# An antibody Fv on the helical surface of ribosomal protein L29

The surface covered by this antibody Fv is a helical stretch of ribosomal protein L29 from Bacillaceae, where leucines and isoleucines lie among charged and polar side chains. All structures and outcomes described here were computed, not measured.

Target sequence: MNKSLILLDIQTLNNELSNNRKRSIKIIKRLQQEPTNLMLKRRLKKIKLDNENISKKQHELWKLYKEK

Starting Fv: VH: QVQLVQSGAEVKKPGSSVKVSCKASGGSISNQPISWVRQAPGQGLEWMGWILDLVSLPNYAQKFQGRVIITADESSNTAYMELNSLKSEDTAVYYCAKFHGFDADASPDDPDRNIDIWGQGTMVTVSS VL: DIVLTQTPLSLPVSLGDQASISCRSSQSLLDDDGDYRLHWYLQKPGQSPKLLIYKASNRASGVPDRFSGSGSGTDFTLKISRVEAEDLGVYFCSQFSLEEPSTFGAGTKLELK

Modelled complex:
Amino acid sequence: MNKSLILLDIQTLNNELSNNRKRSIKIIKRLQQEPTNLMLKRRLKKIKLDNENISKKQHELWKLYKEK
Amino acid sequence: QVQLVQSGAEVKKPGSSVKVSCKASGGSISNQPISWVRQAPGQGLEWMGWILDLVSLPNYAQKFQGRVIITADESSNTAYMELNSLKSEDTAVYYCAKFHGFDADASPDDPDRNIDIWGQGTMVTVSS
Amino acid sequence: DIVLTQTPLSLPVSLGDQASISCRSSQSLLDDDGDYRLHWYLQKPGQSPKLLIYKASNRASGVPDRFSGSGSGTDFTLKISRVEAEDLGVYFCSQFSLEEPSTFGAGTKLELK
């Protein structure tokens, strides 16, 4: 995989994190108004797991980028 | 009252890595972004990124993307900044900070949300 | 990235003088809540920066009333009505949000003539 393709994949993951940031902020603001809403808490937990996976993928892609 | 206490000064060789810790007391680090800011000798402040641990969401300045890893550990109430592939230009004081504004646990009426908390800074010297 | 341009970079004063520091942003700092996300810090030698003014015009807790902030859109000003020895140091404007990379002005050194 050449460096240009690795950078494109990293950009895609950055966009996913950006979308998750926007979703998280909206949910957190709603939880400040609805602090016992279990559905919103579950949505944040799902986003947390997704972000952890994205961060792992980005870490591996940056390692590949530096090896090339 | 919240305090941020950072790990001690480090001397590093070019090409190595450094990991600076930032331990919070008097409040959780998970519910607000914890930022890392550096300052080279005699120069201005440079934002490196933040972590919002509540959702495991990092945000990195483009300059540091691929070299910096910002993480947090809720069980130890500690944030970390790791900077890889160090160069002499990375010689700086590194600060962690909780900027005022966003706090997921704060009531909209909480007056304390308008308080900044900064760590004491960690000097990292990169020399051959 | 949002560029913050401070003027002047060095401001020599006598104690008791009025001081004025400008910060200009490359784009509007108005947020969705109607607040300007422009903040002012003082950093003394060997210390961490200290928040003085948040959201353009609000004094942080414990900041004397001789400090005032004003401005809108892209143009912001920090004023000190009567400079005291404890006010000497480097002043930074900053902006940050959850959506944009945070940035700082280059700093203004307030120093004795």
């Amino acid at each position: 995989m050449n460096k240009s393709l690795i950078l494109l994949d990293i950009q895609t993951l950055n966009n996913e994190l950006s979308n998750n940031r926007k979703r998280s902020i909206k949910i957190i603001k709603r939880l400040q108004q609805e602090p016992t809403n279990l559905m919103l808490k579950r949505r944040l937990k799902k986003i947390k797991l997704d972000n952890e996976n994205i961060s792992k993928k980005q870490h591996e892609l940056w390692k590949l980028y530096k090896e090339k | 009252q919240v305090q941020l206490v950072q790990s001690g000064a480090e001397v590093k060789k070019p090409g190595s890595s450094v990991k600076v810790s930032c331990k919070a007391s008097g409040g959780s680090i998970s519910n607000q972004p914890i930022s890392w800011v550096r300052q080279a000798p005699g120069q201005g402040l440079e934002w490196m990124g933040w972590i919002l641990d509540l959702v495991s969401l990092p945000n990195y300045a483009q300059k540091f993307q691929g070299r910096v890893i910002i993480t947090a550990d809720e069980s130890s109430n500690t944030a970390y900044m790791e900077l890889n592939s160090l160069k002499s230009e990375d010689t700086a004081v590194y600060y962690c900070a909780k900027f005022h504004g966003f706090d997921a646990d704060a009531s909209p009426d909480d007056p304390d949300r308008n308080i900044d908390i900064w760590g004491q800074g960690t000097m990292v010297t990169v020399s051959s | 990235d949002i560029v913050l341009t401070q003027t002047p970079l060095s401001l020599p004063v006598s104690l008791g003088d009025q001081a004025s520091i400008s910060c200009r942003s490359s784009q509007s700092l108005l947020d969705d809540d109607g607040d300007y996300r422009l903040h002012w810090y003082l950093q003394k030698p060997g210390q961490s920066p200290k928040l003085l003014i948040y959201k353009a015009s609000n004094r942080a807790s414990g900041v004397p009333d001789r400090f005032s902030g004003s401005g809108s859109g892209t143009d912001f000003t920090l004023k000190i009505s009567r400079v005291e020895a404890e006010d000497l140091g480097v002043y930074f404007c900053s902006q940050f949000s959850l959506e944009e990379p945070s940035t700082f002005g280059a700093g203004t050194k307030l120093e004795l003539k």

Residues are numbered sequentially along each chain, not by an antibody numbering scheme. At the start, CDR-H2 lay against target L17, R21, S24, I28, L44, K48, N51 and E52. CDR-H3 reached target I28 and Q32, CDR-L3 met R21 and I25, and the heavy framework touched W62 and K66. Each step mutated the best design so far, called the parent, and was compared with it.

## CDR-H2 and its light-chain neighbor

Step 1 combined heavy L57Y with light L98P. Heavy L57 had packed against target L17 and R21, while light L98 had touched I25 and hydrogen-bonded to R21 through its backbone. The variant's predicted affinity decreased sharply, and no reliable binding pose emerged. Tyrosine may have been too bulky, or proline may have distorted CDR-L3.

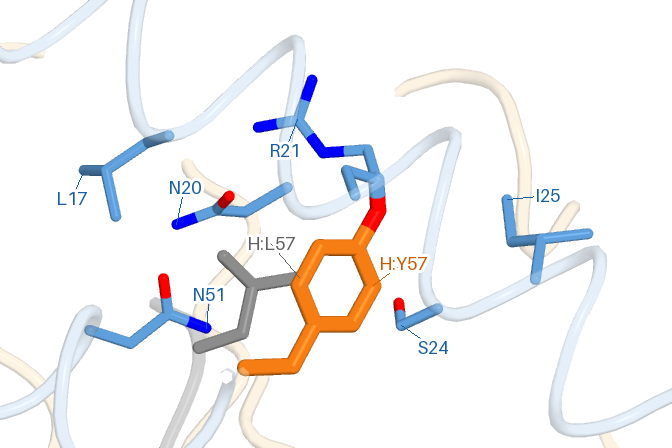
Heavy L57Y near target L17, R21 and N51, with the old side chain in gray, the new one in orange and target residues in blue. In every panel, a dashed line is a polar contact in that particular model; only those that persist from model to model count as bonds in the text.

Step 2 made heavy L54F/V55W. Heavy L54 had rested on target I28, and heavy V55 on S24 and L44, with a backbone hydrogen bond to N51. Scored against the target, the variant showed a large predicted loss in affinity. Its placement was uncertain; adjacent aromatic rings plausibly crowded a site that had held smaller aliphatic side chains.

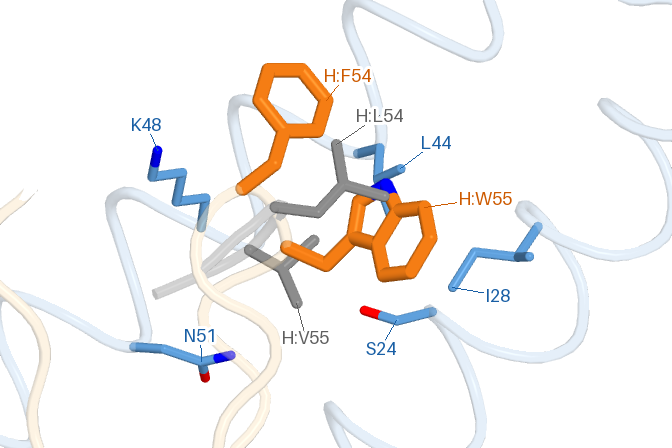
Heavy L54F/V55W near target S24, I28, L44 and N51.

In step 3, heavy W50G/N59R replaced a tryptophan lying against target R21 and an asparagine that only grazed it. The variant showed greatly reduced binding in the prediction, with no dependable pose. Glycine removed an aromatic surface suited to arginine, and the new positive charge may have repelled target R21.

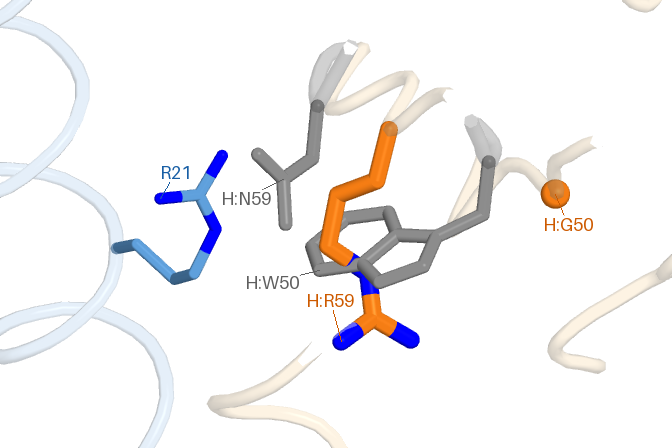
Heavy W50G/N59R beside target R21.

Step 4 tried heavy S56E/P58T. Heavy S56 had sat against target K48 and E52, hydrogen-bonding to the latter, while heavy P58 brushed S55. My read of the prediction was a large loss in affinity, as the Fv could not be placed with confidence. Glutamate likely clashed in charge with target E52, and losing proline may have loosened the loop.

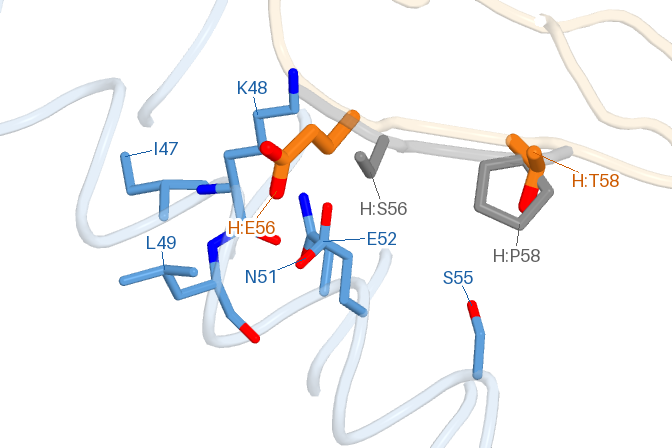
Heavy S56E/P58T overlaid on the parent's pose, near target K48, E52 and S55.

## CDR-H3 beside target I28

Step 5 paired heavy A104F with light F96Y. The alanine had only skimmed target I28 and Q32, and light F96 had no consistent contact. The variant's predicted affinity increased, and it became the parent. Heavy F104 now packed against target I28, which heavy F102 released, while light Y96 stayed off the target. A larger hydrophobic surface against isoleucine was the likelier cause, though the mutations were not separated.

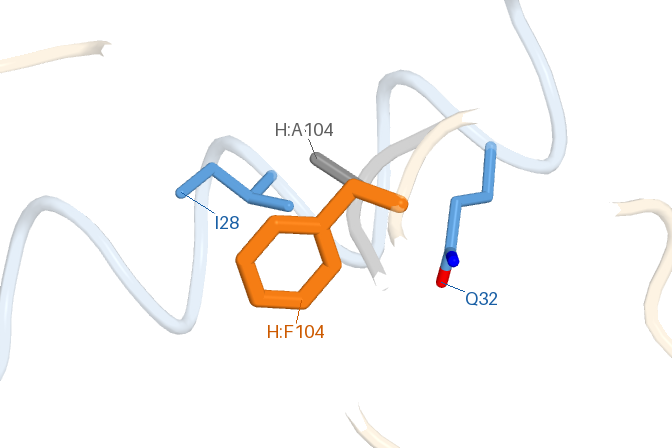
Heavy A104F near target I28 and Q32.

## CDR-H2 from target L17 to N51

Step 6 introduced heavy L57Q and light D33K. The leucine had lain against target L17 and R21; the aspartate had made no lasting contact. Scored against the target, this variant gave a predicted gain in affinity, and both mutations were carried forward.

Heavy Q57 hydrogen-bonded to target N51 and to the backbone of L17 and R21, and packed against N20 and R21. Light K33 remained out of contact. The pose shifted, bringing heavy P58 onto target L17, heavy N59 onto R21 and heavy S17 into a hydrogen bond with K66. Heavy L54 left target I28, heavy V55 left S24, and heavy G66 lost its bond to K66. Glutamine's amide, which both donates and accepts hydrogen bonds, probably satisfied polar groups that leucine could only cover.

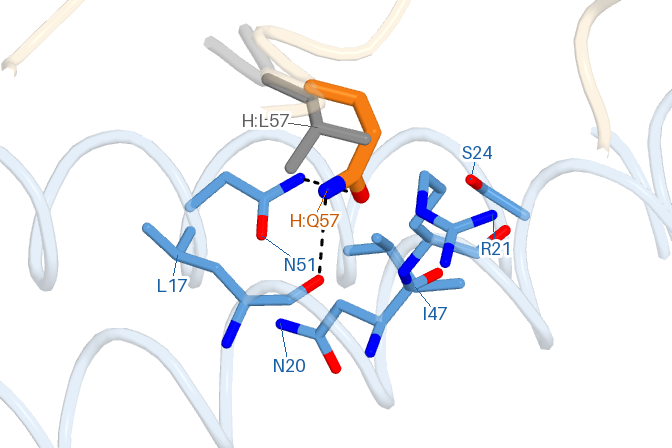
Heavy L57Q among target L17, N20, R21 and N51.

Step 7 made heavy Q57E/N59D, turning the hydrogen-bonding glutamine and the asparagine against target R21 into acids. The variant showed much weaker predicted binding and had no trustworthy pose. Acids might seem natural partners for arginine, but a carboxylate cannot donate hydrogen bonds to backbone carbonyls and is costly to bury.

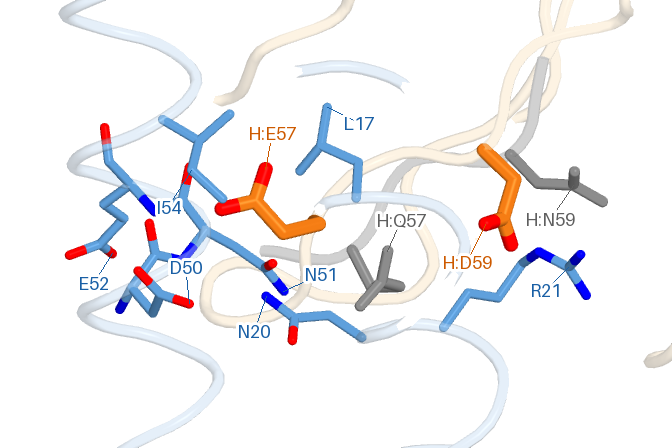
Heavy Q57E/N59D overlaid on the parent's pose, near target L17, R21 and N51.

In step 8, heavy L52E/L54K replaced leucines that lightly touched target I28 and K48, respectively. I read the prediction as a large loss in affinity, with the pose unresolved. Such marginal contacts explained little, although a charge at heavy 52 may have disturbed the loop, and lysine at heavy 54 may have repelled target K48.

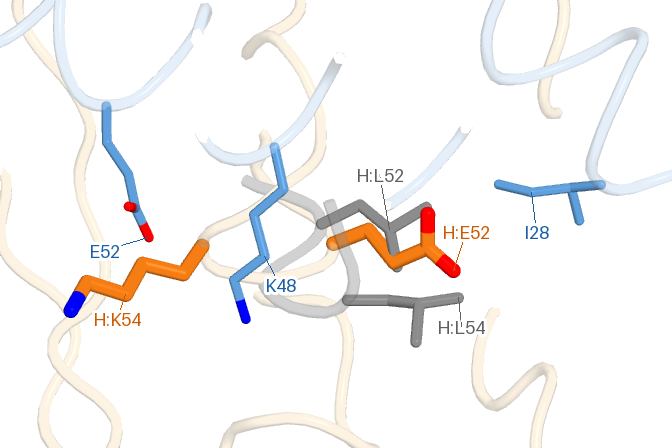
Heavy L52E/L54K overlaid on the parent's pose, near target I28 and K48.

Step 9 combined heavy Q57L with light E99D, changing the glutamine bonded to target L17, R21 and N51 and a glutamate salt-bridged to K29. Predicted affinity decreased steeply. The leucine kept only packing against target R21, and the shorter aspartate lost the bridge, merely grazing R21 and I25. Heavy framework contacts with target N14 and K66 also disappeared. Either loss of polar pairing could have been responsible.

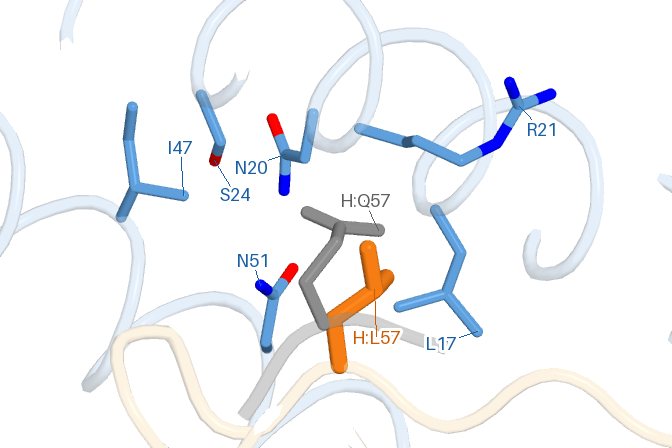
Heavy Q57L near target L17, R21 and N51.

Step 10 tested heavy P58D/N59K, at residues that had packed against target L17 and R21, respectively. Against the target, the variant registered a large predicted loss in affinity. The aspartate made no stable contact, and the lysine put a positive charge beside target R21. The pose moved, and heavy Q57 lost its bond to the R21 backbone. Repulsion and lost packing apparently outweighed a new salt bridge between heavy D53 and target K48.

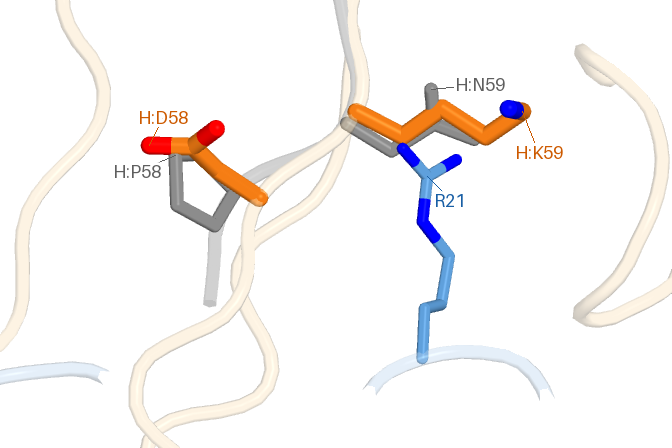
Heavy P58D/N59K beside target R21, with the parent overlaid on the new pose.

## The loops around target R21, I25 and I28

Step 11 made heavy Q57L/F104V, altering the amide bonded to target N51 and the ring against I28. The variant showed strongly reduced predicted binding. Leucine again retained only packing on target R21, and valine, presumably too short, no longer held I28. A new salt bridge from light D32 to target K29 did not compensate.

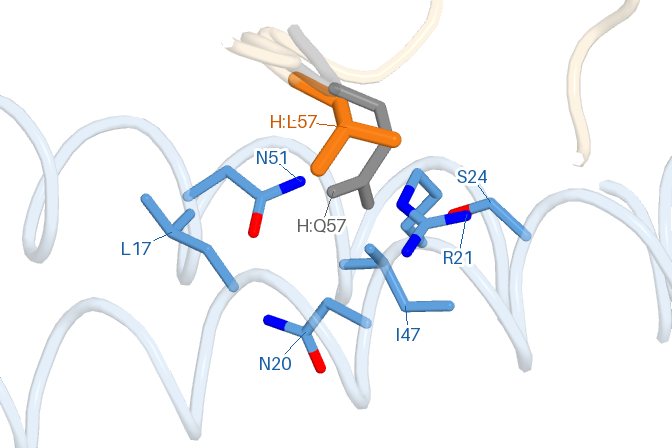
Heavy Q57L among target N20, R21, S24 and N51.

Step 12 tried heavy L54M/F104W, where the leucine had brushed target K48 and the phenylalanine had covered I28. My read of the prediction was probably no real difference, so the parent was kept. Methionine grazed target L44 and K48, while tryptophan packed against both I28 and Q32. Either aromatic ring seemed able to serve here, with no evident benefit from the extra reach.

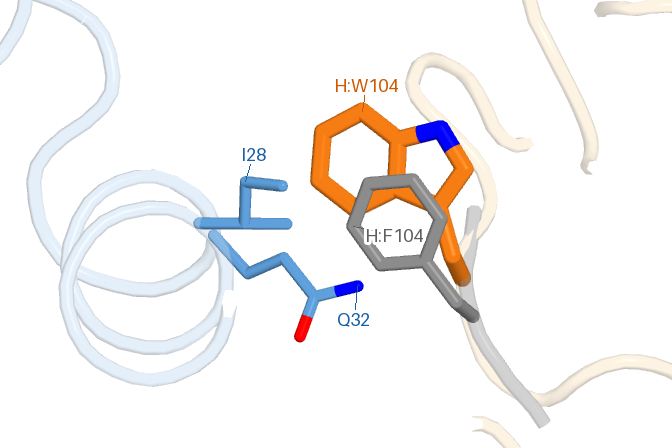
Heavy F104W near target I28 and Q32.

In step 13, heavy L52E accompanied light L98F. These leucines had skimmed target I28 and packed against I25, respectively. Predicted affinity fell greatly, and no convincing pose was found. This echoed step 8, casting suspicion on the shared glutamate, although phenylalanine may also have fitted poorly against target I25.

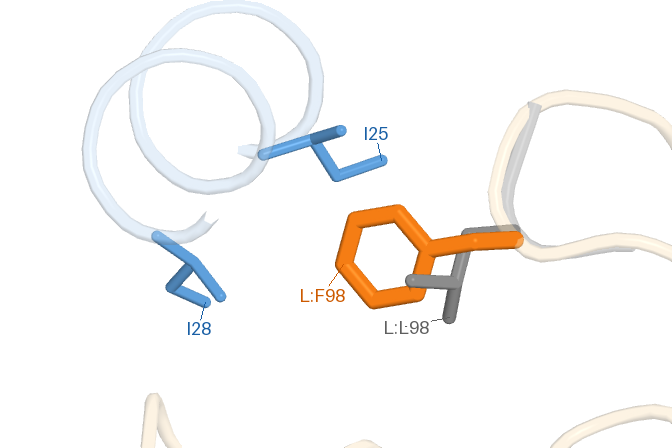
Light L98F overlaid on the parent's pose, near target I25 and I28.

Step 14 joined heavy Q57L, at the glutamine bridging target L17, R21 and N51, with heavy P111E, at a CDR-H3 proline lacking steady contact. The computed result was a large loss in affinity. The glutamate stayed off the target, and leucine once more kept only R21 packing. Heavy contacts with target N14, E52 and H59 were also lost. Reversion to leucine had now fared badly with three different partners, strongly suggesting that the glutamine mattered.

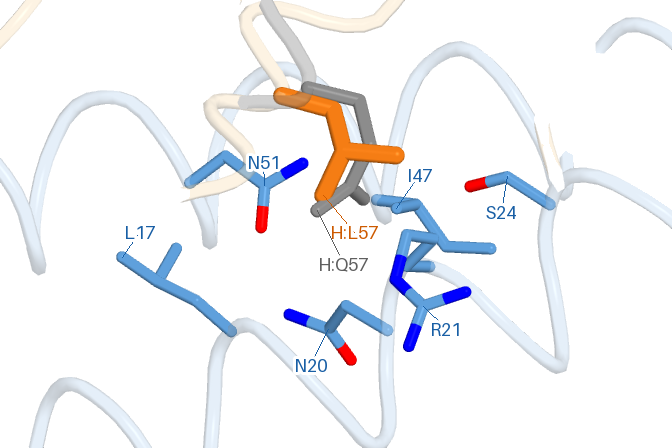
Heavy Q57L near target L17, N20, R21 and N51.

Step 15 made heavy Q57W/D105N, replacing that same glutamine and an aspartate at the fringe of target Q32. The variant showed far weaker binding in the model. Tryptophan packed against target R21 and I25 but formed none of glutamine's hydrogen bonds, and the asparagine had no persistent contact. Heavy W50 also lost target R21, and heavy S56 its bond to E52. Bulk appeared to be a poor substitute for polar fit.

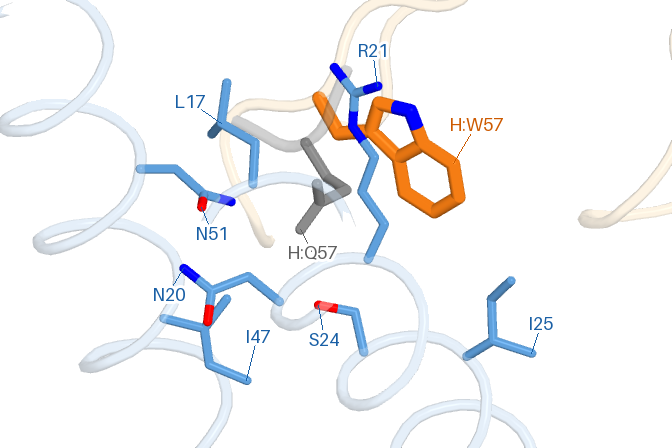
Heavy Q57W near target R21, I25 and N51.

## The heavy loops near target K48 and I28

Step 16 tested heavy L54I/P58S. The leucine had lightly touched target K48, and the proline had rested on L17. I read the prediction as a loss in affinity, and the parent stayed. Isoleucine gained packing against target L44, but serine left L17 and only brushed R21. The pose shifted and heavy Q57 lost its bond to the R21 backbone, as in step 10, suggesting that the proline helped position its neighbor.

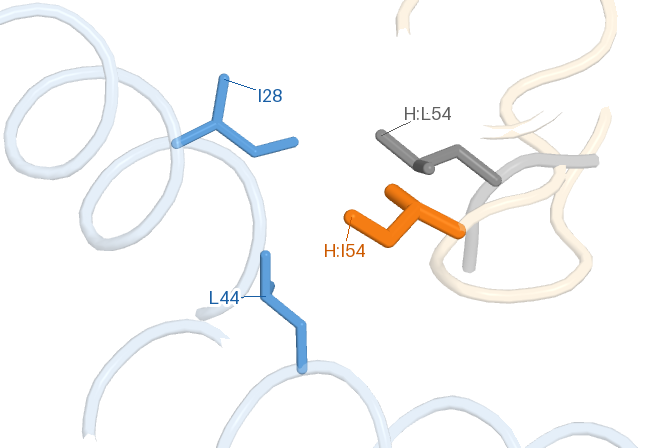
Heavy L54I near target I28 and L44.

Step 17 made heavy P33V/D53P. The CDR-H1 proline had no regular target contact, and the CDR-H2 aspartate only grazed target K48. The variant's predicted affinity increased, making it the new parent. Neither new residue gained contact, but heavy V55 now packed against target I47 and K48, and heavy S85 against W62. The effect was probably indirect, perhaps through proline stiffening CDR-H2, though neither mutation was tested alone.

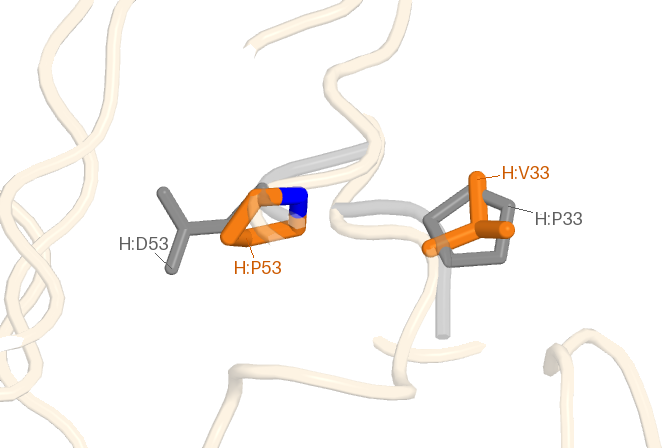
Heavy P33V/D53P, with no target residue close enough to be drawn.

Step 18 tried heavy L54Q/A106L, at a leucine skimming target K48 and an alanine without steady contact. Scored against the target, the variant showed essentially no change in predicted affinity and was not kept. Glutamine still only brushed target K48, while the new leucine packed against I28. That contact may have added little because heavy F104 already covered the isoleucine.

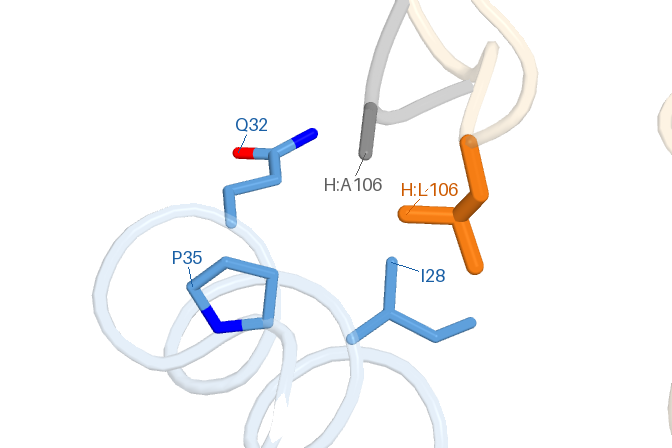
Heavy A106L near target I28, Q32 and P35.

## The whole interface

The best design came from step 17 and carried heavy P33V/D53P/L57Q/A104F and light D33K/F96Y. Its predicted binding was far better than the starting Fv's, and its interface was modelled with confidence.

Final Fv: VH: QVQLVQSGAEVKKPGSSVKVSCKASGGSISNQVISWVRQAPGQGLEWMGWILPLVSQPNYAQKFQGRVIITADESSNTAYMELNSLKSEDTAVYYCAKFHGFDFDASPDDPDRNIDIWGQGTMVTVSS VL: DIVLTQTPLSLPVSLGDQASISCRSSQSLLDDKGDYRLHWYLQKPGQSPKLLIYKASNRASGVPDRFSGSGSGTDFTLKISRVEAEDLGVYFCSQYSLEEPSTFGAGTKLELK

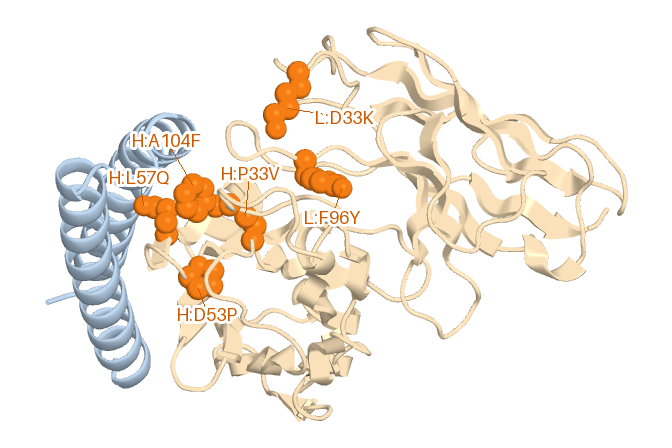
The final complex, with the target in pale blue, the Fv in pale orange and side chains that differ from the start as orange spheres.

The predictions favored an interface centered on CDR-H2, most clearly with glutamine at heavy 57, hydrogen-bonded to target S24, N51 and the backbone of L17 and R21. Around it, they favored heavy W50 and neutral N59 against target R21, heavy P58 on L17, compact heavy V55 against L44, I47 and K48, and small, polar heavy S56 bonded to E52. Proline at heavy 53 and valine at heavy 33 may have helped by shaping the loops.

Further out, the favored arrangement had an aromatic ring at heavy 104 on target I28, light L98 on I25, and light E99 reaching K29. The heavy framework added polar contacts with target N14, K48, H59 and K66, plus packing against W62. Heavy 54 appeared to tolerate methionine or glutamine.

Although mutations always came in pairs, the predictions argued against leucine, aromatics or glutamate at heavy 57, charges at heavy 52, 56 or 59, bulky rings at the CDR-H2 tip, and replacing heavy P58 or light L98. Extra contacts at the rim did not make up for disturbing the hydrogen bonds around target R21 and N51.